Engineer: The target is the HTH-type transcriptional regulator TtuA, from Hyphomicrobiales.

Target sequence: MSTFRRNIPSLSALVTLESAARHLSFTEAARELNVTQPAVSRQIRDLEKSLGFPLFVRRHRALDLTPKGRQMATTLTQSIEHIVSTWQDIQGNTTPTQLHVSAYVAFSNLWLAPRLPLFRVENPELSVFVDTQDHDPDLRRTDFDLALRFGAGQWPDGKATFLFRDEIVPVCSPAYLEDLPRLTQADDLKRHRIIDYSRGGRAWQGWDDWTQFSFGSVAEVRVDTYYSYYMDAVTAAVEGQGVVLGWKAIIEKYLASGALVPISEAVMTSASAHYIVTPRGRRDTEVVTRFSAWIMEACSRYQVDR

Starting minibinder: MKYKDMSPENQQKLEDLLELIKASLERAYRQMKAGDGSPEDQAQTDRAGRELMAFYAALRRILIDS

Backbone model:
């Protein structure tokens, strides 16, 4: 148990509020803070009087929080836990029990999740949290230990370690393809249902980039279906709804199973790359180093010619 | 260990932490105020906001100015 709360004795009754709220007990808060229960009760009462509203509701043999009491206490707990974590990091005495990873939805679902059990077998003491979103959260303002990002390799919020450049090729299900032509010229696109997806202002490439690469000029692509998440666009292609740009490393499991097949010989190397990004100004823990090394090894098969 | 004796990297970690905490406390204050209807409720929430900012100031003194 952290002793930080005991070591900040000059702080206001808000430390007492936070402890009492987390325990839902003035007695347990007093024990934690190394003060008497009457002192805790007095501090809370004086705070409520100063605020003009209650922070706690006393029920039959129970203590509960008011809505405003909960809002105040929750943010105070989060603040204190961030202080404890940062202080442990500065002291170099971290023994992490958790690893918090940020990743894009499709990369997490299709690439990381199938492989994560291998890492966890060798690290059974860790809780690994993979939090997914299709934007880059600011690592300075979150509790992520690392992020898996795509871009040019420079982020103000973190140190980037190169993983690989991806490869892009149009794909569809075999059932959709049947007697339809492969993509060898721009007019072939008119024979297909085209699936597209939001790039979210990232350095992701799309149909205009691929058609320039494959055909020597940007072709106007009439999109039949548009998805805001790449994961949904991939799922639509697996279900036979049409052709989507396949990011080969991300969709590797579908290529391996034959659920998706390439419909062009033209495979474009991505202009940007996948990276591990660790927060700037934080020391990499042994767990972060171990996880990073594990991902780099898993990605080494993609780094041919790069 | 005192702030002034820390590396520049660790000093920046504490500054970033304090900025994060300030933003979180301000957000909690705004969320409480958004639920208020009467002027008296808003005045009560403003007092809570001042207590949260006093907590932030005390943290800064302990972590930076001590």
């Amino acid at each position: 148990m952290s002793t930080f709360r005991r070591n900040i004795p000059s702080l206001s009754a808000l430390v007492t509020l936070e402890s009492a709220a987390r325990h839902l007990s003035f007695t347990e808060a007093a024990r934690e803070l190394n003060v008497t229960q009457p002192a805790v009760s007095r501090q809370i009462r004086d705070l409520e009087k100063s605020l003009g509203f209650p922070l706690f509701v006393r029920r039959h043999r129970a203590l509960d929080l008011t809505p405003k009491g909960r809002q105040m206490a929750t943010t105070l707990t989060q603040s204190i836990e961030h202080i404890v974590s940062t202080w442990q990091d500065i002291q170099g005495n971290t023994t992490p029990t958790q690893l918090h990873v940020s990743a894009y939805v499709a990369f997490s679902n299709l690439w990381l999740a199938p492989r994560l059990p291998l890492f966890r077998v060798e690290n059974p003491e860790l809780s690994v949290f993979v939090d997914t979103q299709d934007h880059d959260p600011d690592l300075r303002r979150t509790d992520f230990d690392l992020a898996l990002r795509f871009g040019a390799g420079q982020w103000p919020d973190g140190k980037a370690t190169f993983l690989f450049r991806d490869e892009i090729v149009p794909v569809c299900s075999p059932a959709y393809l049947e007697d339809l032509p492969r993509l060898t010229q721009a007019d072939d696109l008119k024979r297909h249902r085209i699936i597209d997806y939001s790039r979210g202002g990232r350095a992701w490439q799309g149909w205009d980039d691929w058609t320039q690469f494959s055909f020597g000029s940007v072709a106007e692509v009439r999109v039949d279906t548009y998805y805001s998440y790449y994961m949904d666009a991939v799922t639509a292609a697996v279900e036979g709804q049409g052709v989507v740009l396949g990011w080969k490393a991300i969709i590797e499991k579908y290529l391996a199973s034959g659920a998706l097949v390439p419909i062009s010989e033209a495979v474009m190397t991505s202009a940007s790359a996948h990276y591990i990004v660790t927060p700037r100004g934080r020391r990499d823990t042994e767990v972060v180093t171990r996880f990073s090394a594990w991902i780099m090894e898993a990605c080494s098969r993609y780094q041919v010619d790069r | 260990m005192k702030y002034k004796d820390m590396s520049p990297e660790n000093q920046q970690k504490l500054e970033d932490l304090l900025e994060l905490i300030k933003a979180s406390l301000e957000r909690a204050y705004r969320q409480m105020k958004a639920g208020d209807g009467s002027p008296e409720d808003q005045a009560q929430t403003d007092r809570a906001g001042r207590e949260l900012m006093a907590f932030y100031a005390a943290l800064r003194r302990i972590l930076i100015d001590s």

Analyst: The structures and outcomes here are all computed, with no measured affinities behind them.

Engineer: The first trial is A48W, in the binder's second helix. What happens?

Analyst: It is predicted to be very harmful. Ala48 rests against the target's Phe53 and Met72, and with tryptophan there, no reliable complex emerges. A methyl group probably fits where a large indole ring cannot. The starting design remains the template, our best so far.

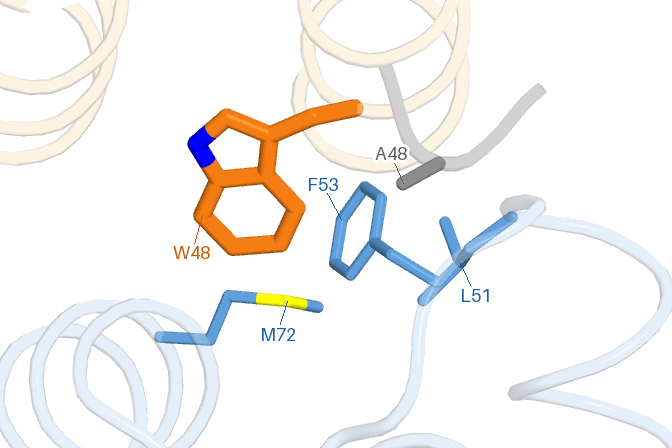
A48W beside target Leu51, Phe53 and Met72, with the old side chain gray, the new one orange and target residues blue. These views use one predicted model apiece and draw its polar contacts as dashes; only those that persist from model to model count as bonds in the text.

Engineer: What about L20F, I21M and A58S together?

Analyst: The prediction is again strongly harmful. In the template's first helix, Leu20 meets the target's His82 and Arg141, and Ile21 meets its Ser79 and Ile83. In the second, Ala58 touches target Leu11. The edits reshape two hydrophobic side chains and make the third polar, but the variant's placement is uncertain and none can be blamed individually.

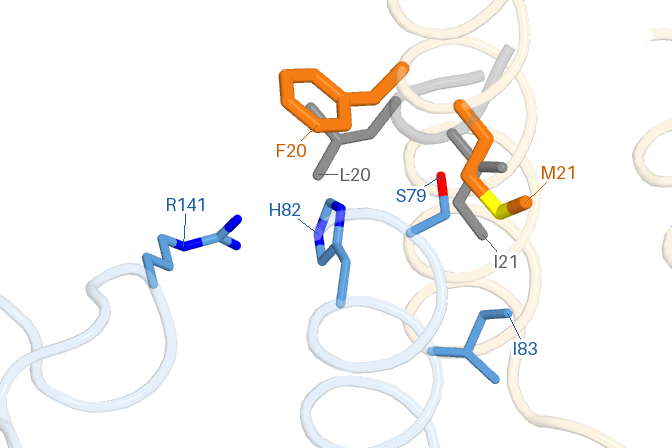
I21M and L20F with target Ser79, His82, Ile83 and Arg141.

Engineer: How does the trial with E19L, L52D and L59A fare?

Analyst: It too is predicted to do great harm, leaving no dependable binding mode. The binder's Glu19 has no lasting target contact, but Leu52 lies against the target's Met72 and Leu76, and Leu59 against its Ile83. Burying aspartate in a greasy patch is usually costly, and alanine could leave a gap. Either might contribute.

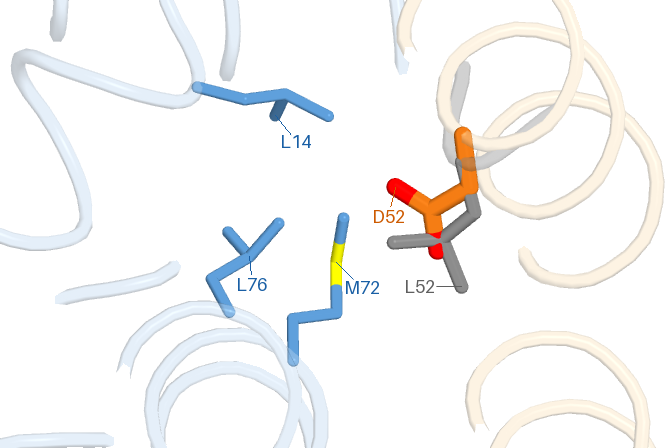
L52D, with the variant laid onto the earlier design's pose, near target Leu14, Met72 and Leu76.

Engineer: And L20R, I21L and Q44E?

Analyst: That set is predicted to be severely harmful, with no trustworthy pose. Besides altering the contacts with target His82 and Ile83, it replaces Gln44, which hydrogen-bonds to the backbone of target Gly52 and leans on Phe53. Glutamate lacks glutamine's hydrogen-bond donor, which could matter, though this trial cannot separate the edits.

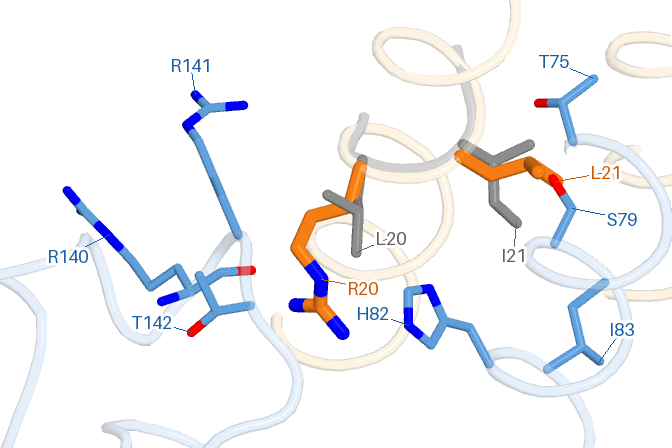
L20R and I21L, laid onto the earlier design's pose, near target residues including Ser79, His82, Ile83 and Arg141.

Engineer: What comes of K13E, Q44D and A48F?

Analyst: Another large loss: the combination is predicted to be harmful and cannot be placed with confidence. The template's Lys13 forms a salt bridge with target Asp89, so glutamate would pair like charges. Aspartate at binder position 44 loses the amide, and phenylalanine at 48 adds bulk. All three are plausible causes.

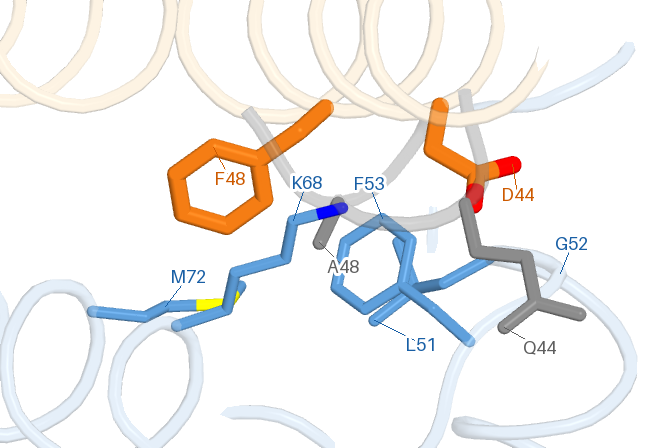
Q44D and A48F with target Leu51, Gly52, Phe53, Lys68 and Met72.

Engineer: Is R61E on its own any different?

Analyst: It is predicted to be harmful, though less drastically. Neither arginine nor glutamate at this second-helix position keeps a contact with the target. Elsewhere, target Lys68 trades the binder's Asp36 and Thr45 for Asp41 and Gln44. These contacts don't clearly explain the loss, and the template is unchanged.

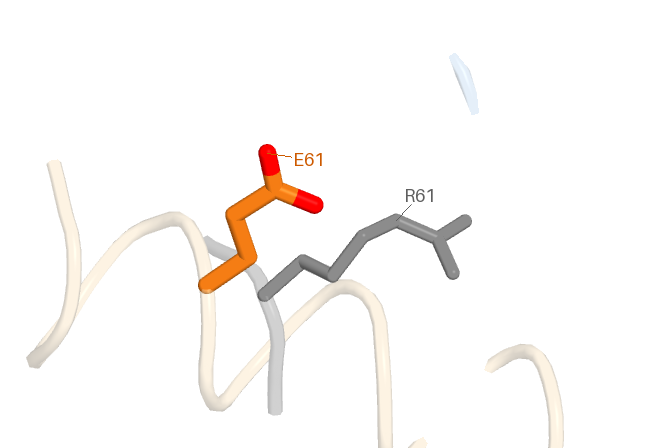
R61E, with no target residue close enough to be drawn.

Engineer: The next trial combines A48F, E51I and L52M. How does it do?

Analyst: Those edits are predicted to be very harmful. Phe48 keeps target Met72 but loses Phe53, while Met52 exchanges target Leu76 for Leu14. Ile51 lies against the target's Pro9, Leu14 and Leu51, a region glutamate only grazes. Farther away, the binder's Ser24 loses its hydrogen bond to target Thr75, and Asp36 its salt bridge to target Lys68. Extra bulk may disturb how the helices sit, consistent with the other trials putting a ring at position 48.

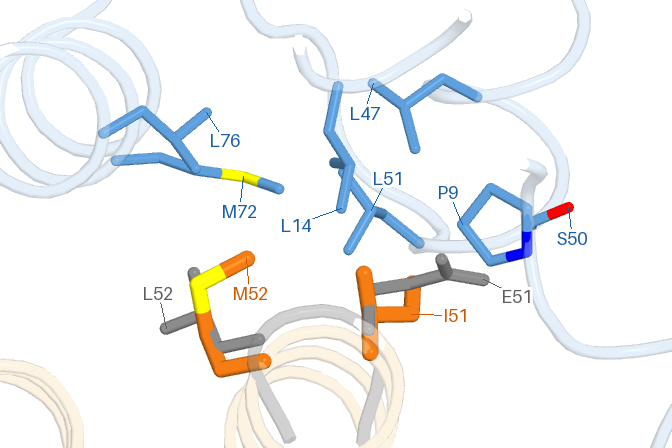
E51I and L52M among target Pro9, Leu14, Leu47, Ser50, Leu51, Met72 and Leu76.

Engineer: What about S24R, E51I and R61E?

Analyst: Together they are predicted to be helpful, and all three enter the template. In place of serine's hydrogen bond to target Thr75, the longer Arg24 stretches along Thr75 and Gln78 and hydrogen-bonds to His82. Ile51 meets the target's Pro9, Leu14, Leu47 and Leu51. Glu61 stays clear of the target, and target Lys68 again switches partners. Arginine's reach may suit this partly polar surface, but the credit belongs to the set.

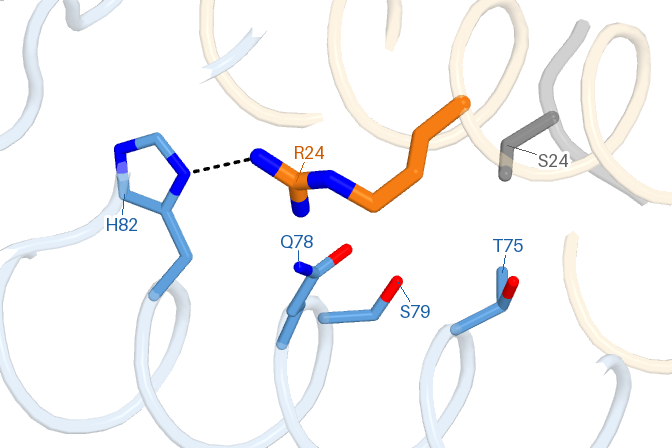
S24R with target Thr75, Gln78, Ser79 and His82.

Engineer: On that template, what does L63E do?

Analyst: This single edit is predicted to be highly harmful. Leu63, near the end of the second helix, sits against target Trp87, and with glutamate no convincing complex forms. A carboxylate is presumably a poor substitute for leucine beside that aromatic ring. Leucine stays.

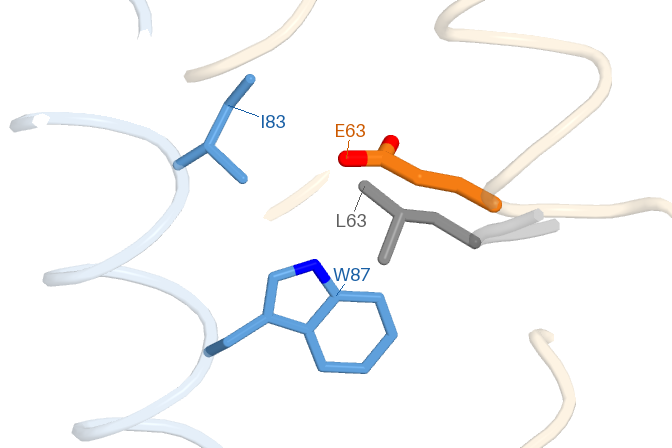
L63E beside target Ile83 and Trp87.

Engineer: And D16Y, in the first helix?

Analyst: It is predicted to be harmless, with essentially no change. Asp16 has no persistent partner on the target, whereas tyrosine reaches its Arg141 and Thr142. The binder's Arg24 also gains a salt bridge to target Asp131. The added contacts bring no evident benefit, so the template keeps aspartate.

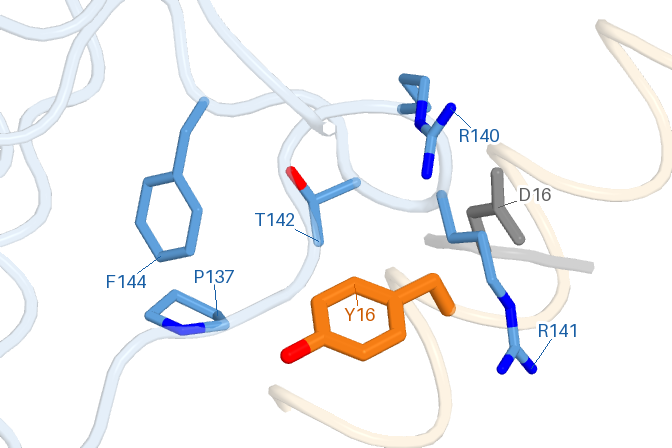
D16Y near target Pro137, Arg140, Arg141, Thr142 and Phe144.

Engineer: I51E restores the original residue. What is the result?

Analyst: The reversal is predicted to be helpful and is carried forward. Isoleucine's hydrophobic contacts give way to glutamate merely brushing the target's Leu14, Leu47, Ser50 and Leu51. Target Lys68 returns to the binder's Met32 and Asp36, and Arg24 leaves target Thr75 while bonding to the backbone of Gln78. The local contacts don't explain the gain, though the binder may settle better overall. It also suggests that Ile51 is not the source of the earlier improvement.

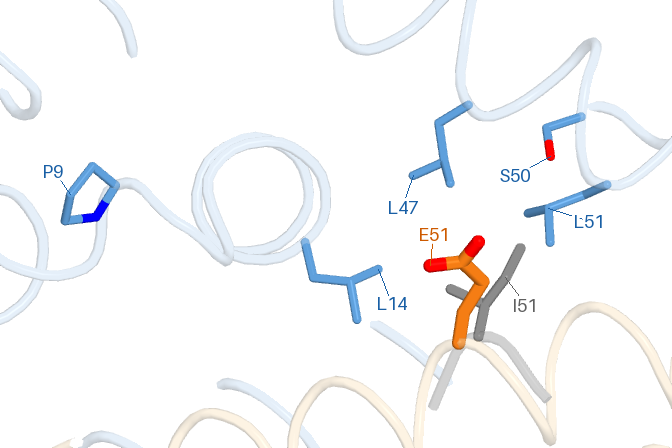
I51E with target Pro9, Leu14, Leu47, Ser50 and Leu51.

Engineer: How about L20R, L25F and G49F?

Analyst: This trio is predicted to be helpful, and it gives the new template. Arg20 keeps leucine's contact with target His82 and adds Asp143, although it approaches the like-charged Arg282. Phe25 extends from target Thr75 to Leu76, perhaps covering that hydrophobic patch better than leucine. Phe49, like glycine, has no regular target contact, so any effect may lie within the binder. A few contacts disappear, including the binder's Phe55 with target Ile80. No single edit can take the credit, but L20R, also part of an earlier losing set, is evidently tolerated here.

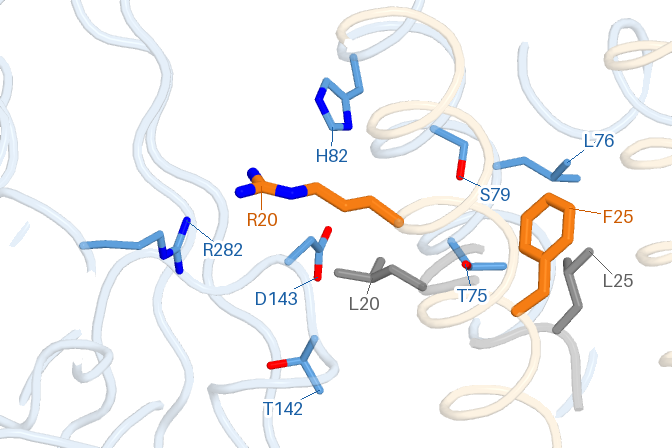
L20R and L25F with target residues including Thr75, Leu76, His82, Asp143 and Arg282.

Engineer: What does the I62V trial show?

Analyst: Little changes, so it is predicted to be harmless. Ile62 only skims target Leu11, and valine only skims Ser10, while the binder's Ala58 picks up Leu11. Losing one carbon at the fringe apparently matters little. The template retains isoleucine.

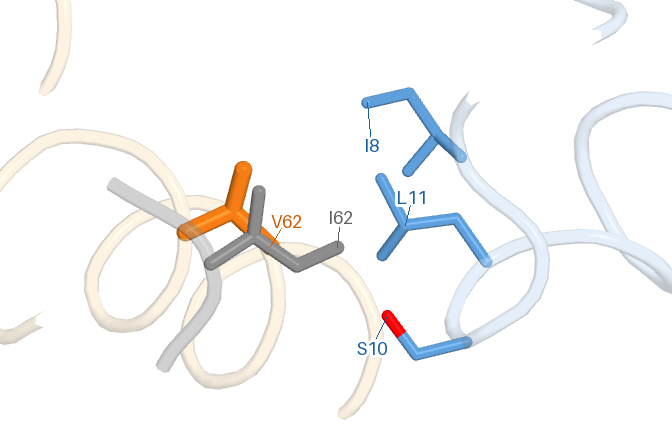
I62V near target Ile8, Ser10 and Leu11.

Engineer: And R24D?

Analyst: Despite the charge reversal, it is predicted to be harmless, leaving the design about level. Arg24 lies along the target's Thr75 and Gln78 and hydrogen-bonds to Ser79 and His82, while aspartate hardly reaches Thr75 and His82. Arginine's contacts therefore seem dispensable in this template, which cautions against crediting them for the earlier gain. The edit is not kept.

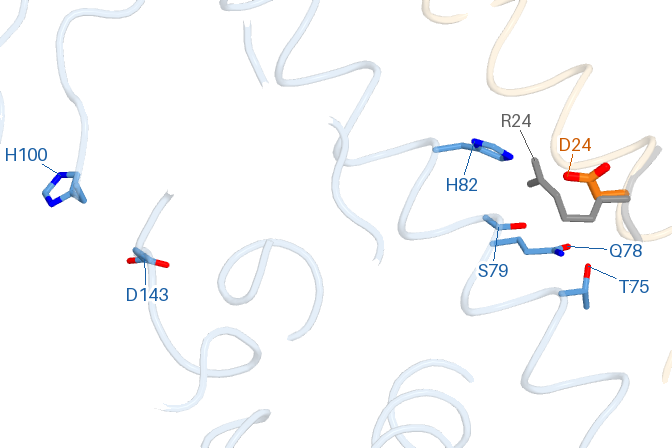
R24D with target Thr75, Gln78, Ser79, His82, His100 and Asp143.

Engineer: Which design is best overall?

Analyst: The template carrying L20R, S24R, L25F, G49F and R61E. It is predicted to be far better than the start, with a confidently modelled interface.

Final sequence: MKYKDMSPENQQKLEDLLERIKARFERAYRQMKAGDGSPEDQAQTDRAFRELMAFYAALREILIDS

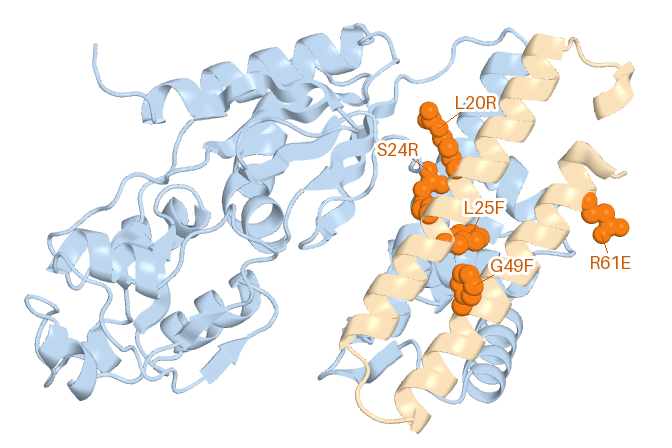
The whole final complex, with the target pale blue, the binder pale orange and side chains that differ from the start as orange spheres.

Engineer: So what does this target want from a binder?

Analyst: The predictions favor two helices presenting hydrophobic side chains to the target's stretch from Met72 to Ile90. The binder's Leu17, Ile21 and Leu59 meet target Ile83, while Phe25, Leu52 and Phe55 gather at target Leu76. Small Ala48 fits against target Phe53 and Met72. Around these, the binder's Lys13 pairs with target Asp89, Asp36 with target Lys68, and Gln44 with the backbone of target Gly52, though none is tested alone.

The predictions also favor keeping leucine at binder position 63 and glutamate over isoleucine at 51. Arginine is accommodated at 20, and positions 16, 24 and 62 tolerate the changes tried. They argue against bulk at 48, an acid at 63 and, less certainly, an acid at 52. Extra contacts alone do not make a better predicted binder.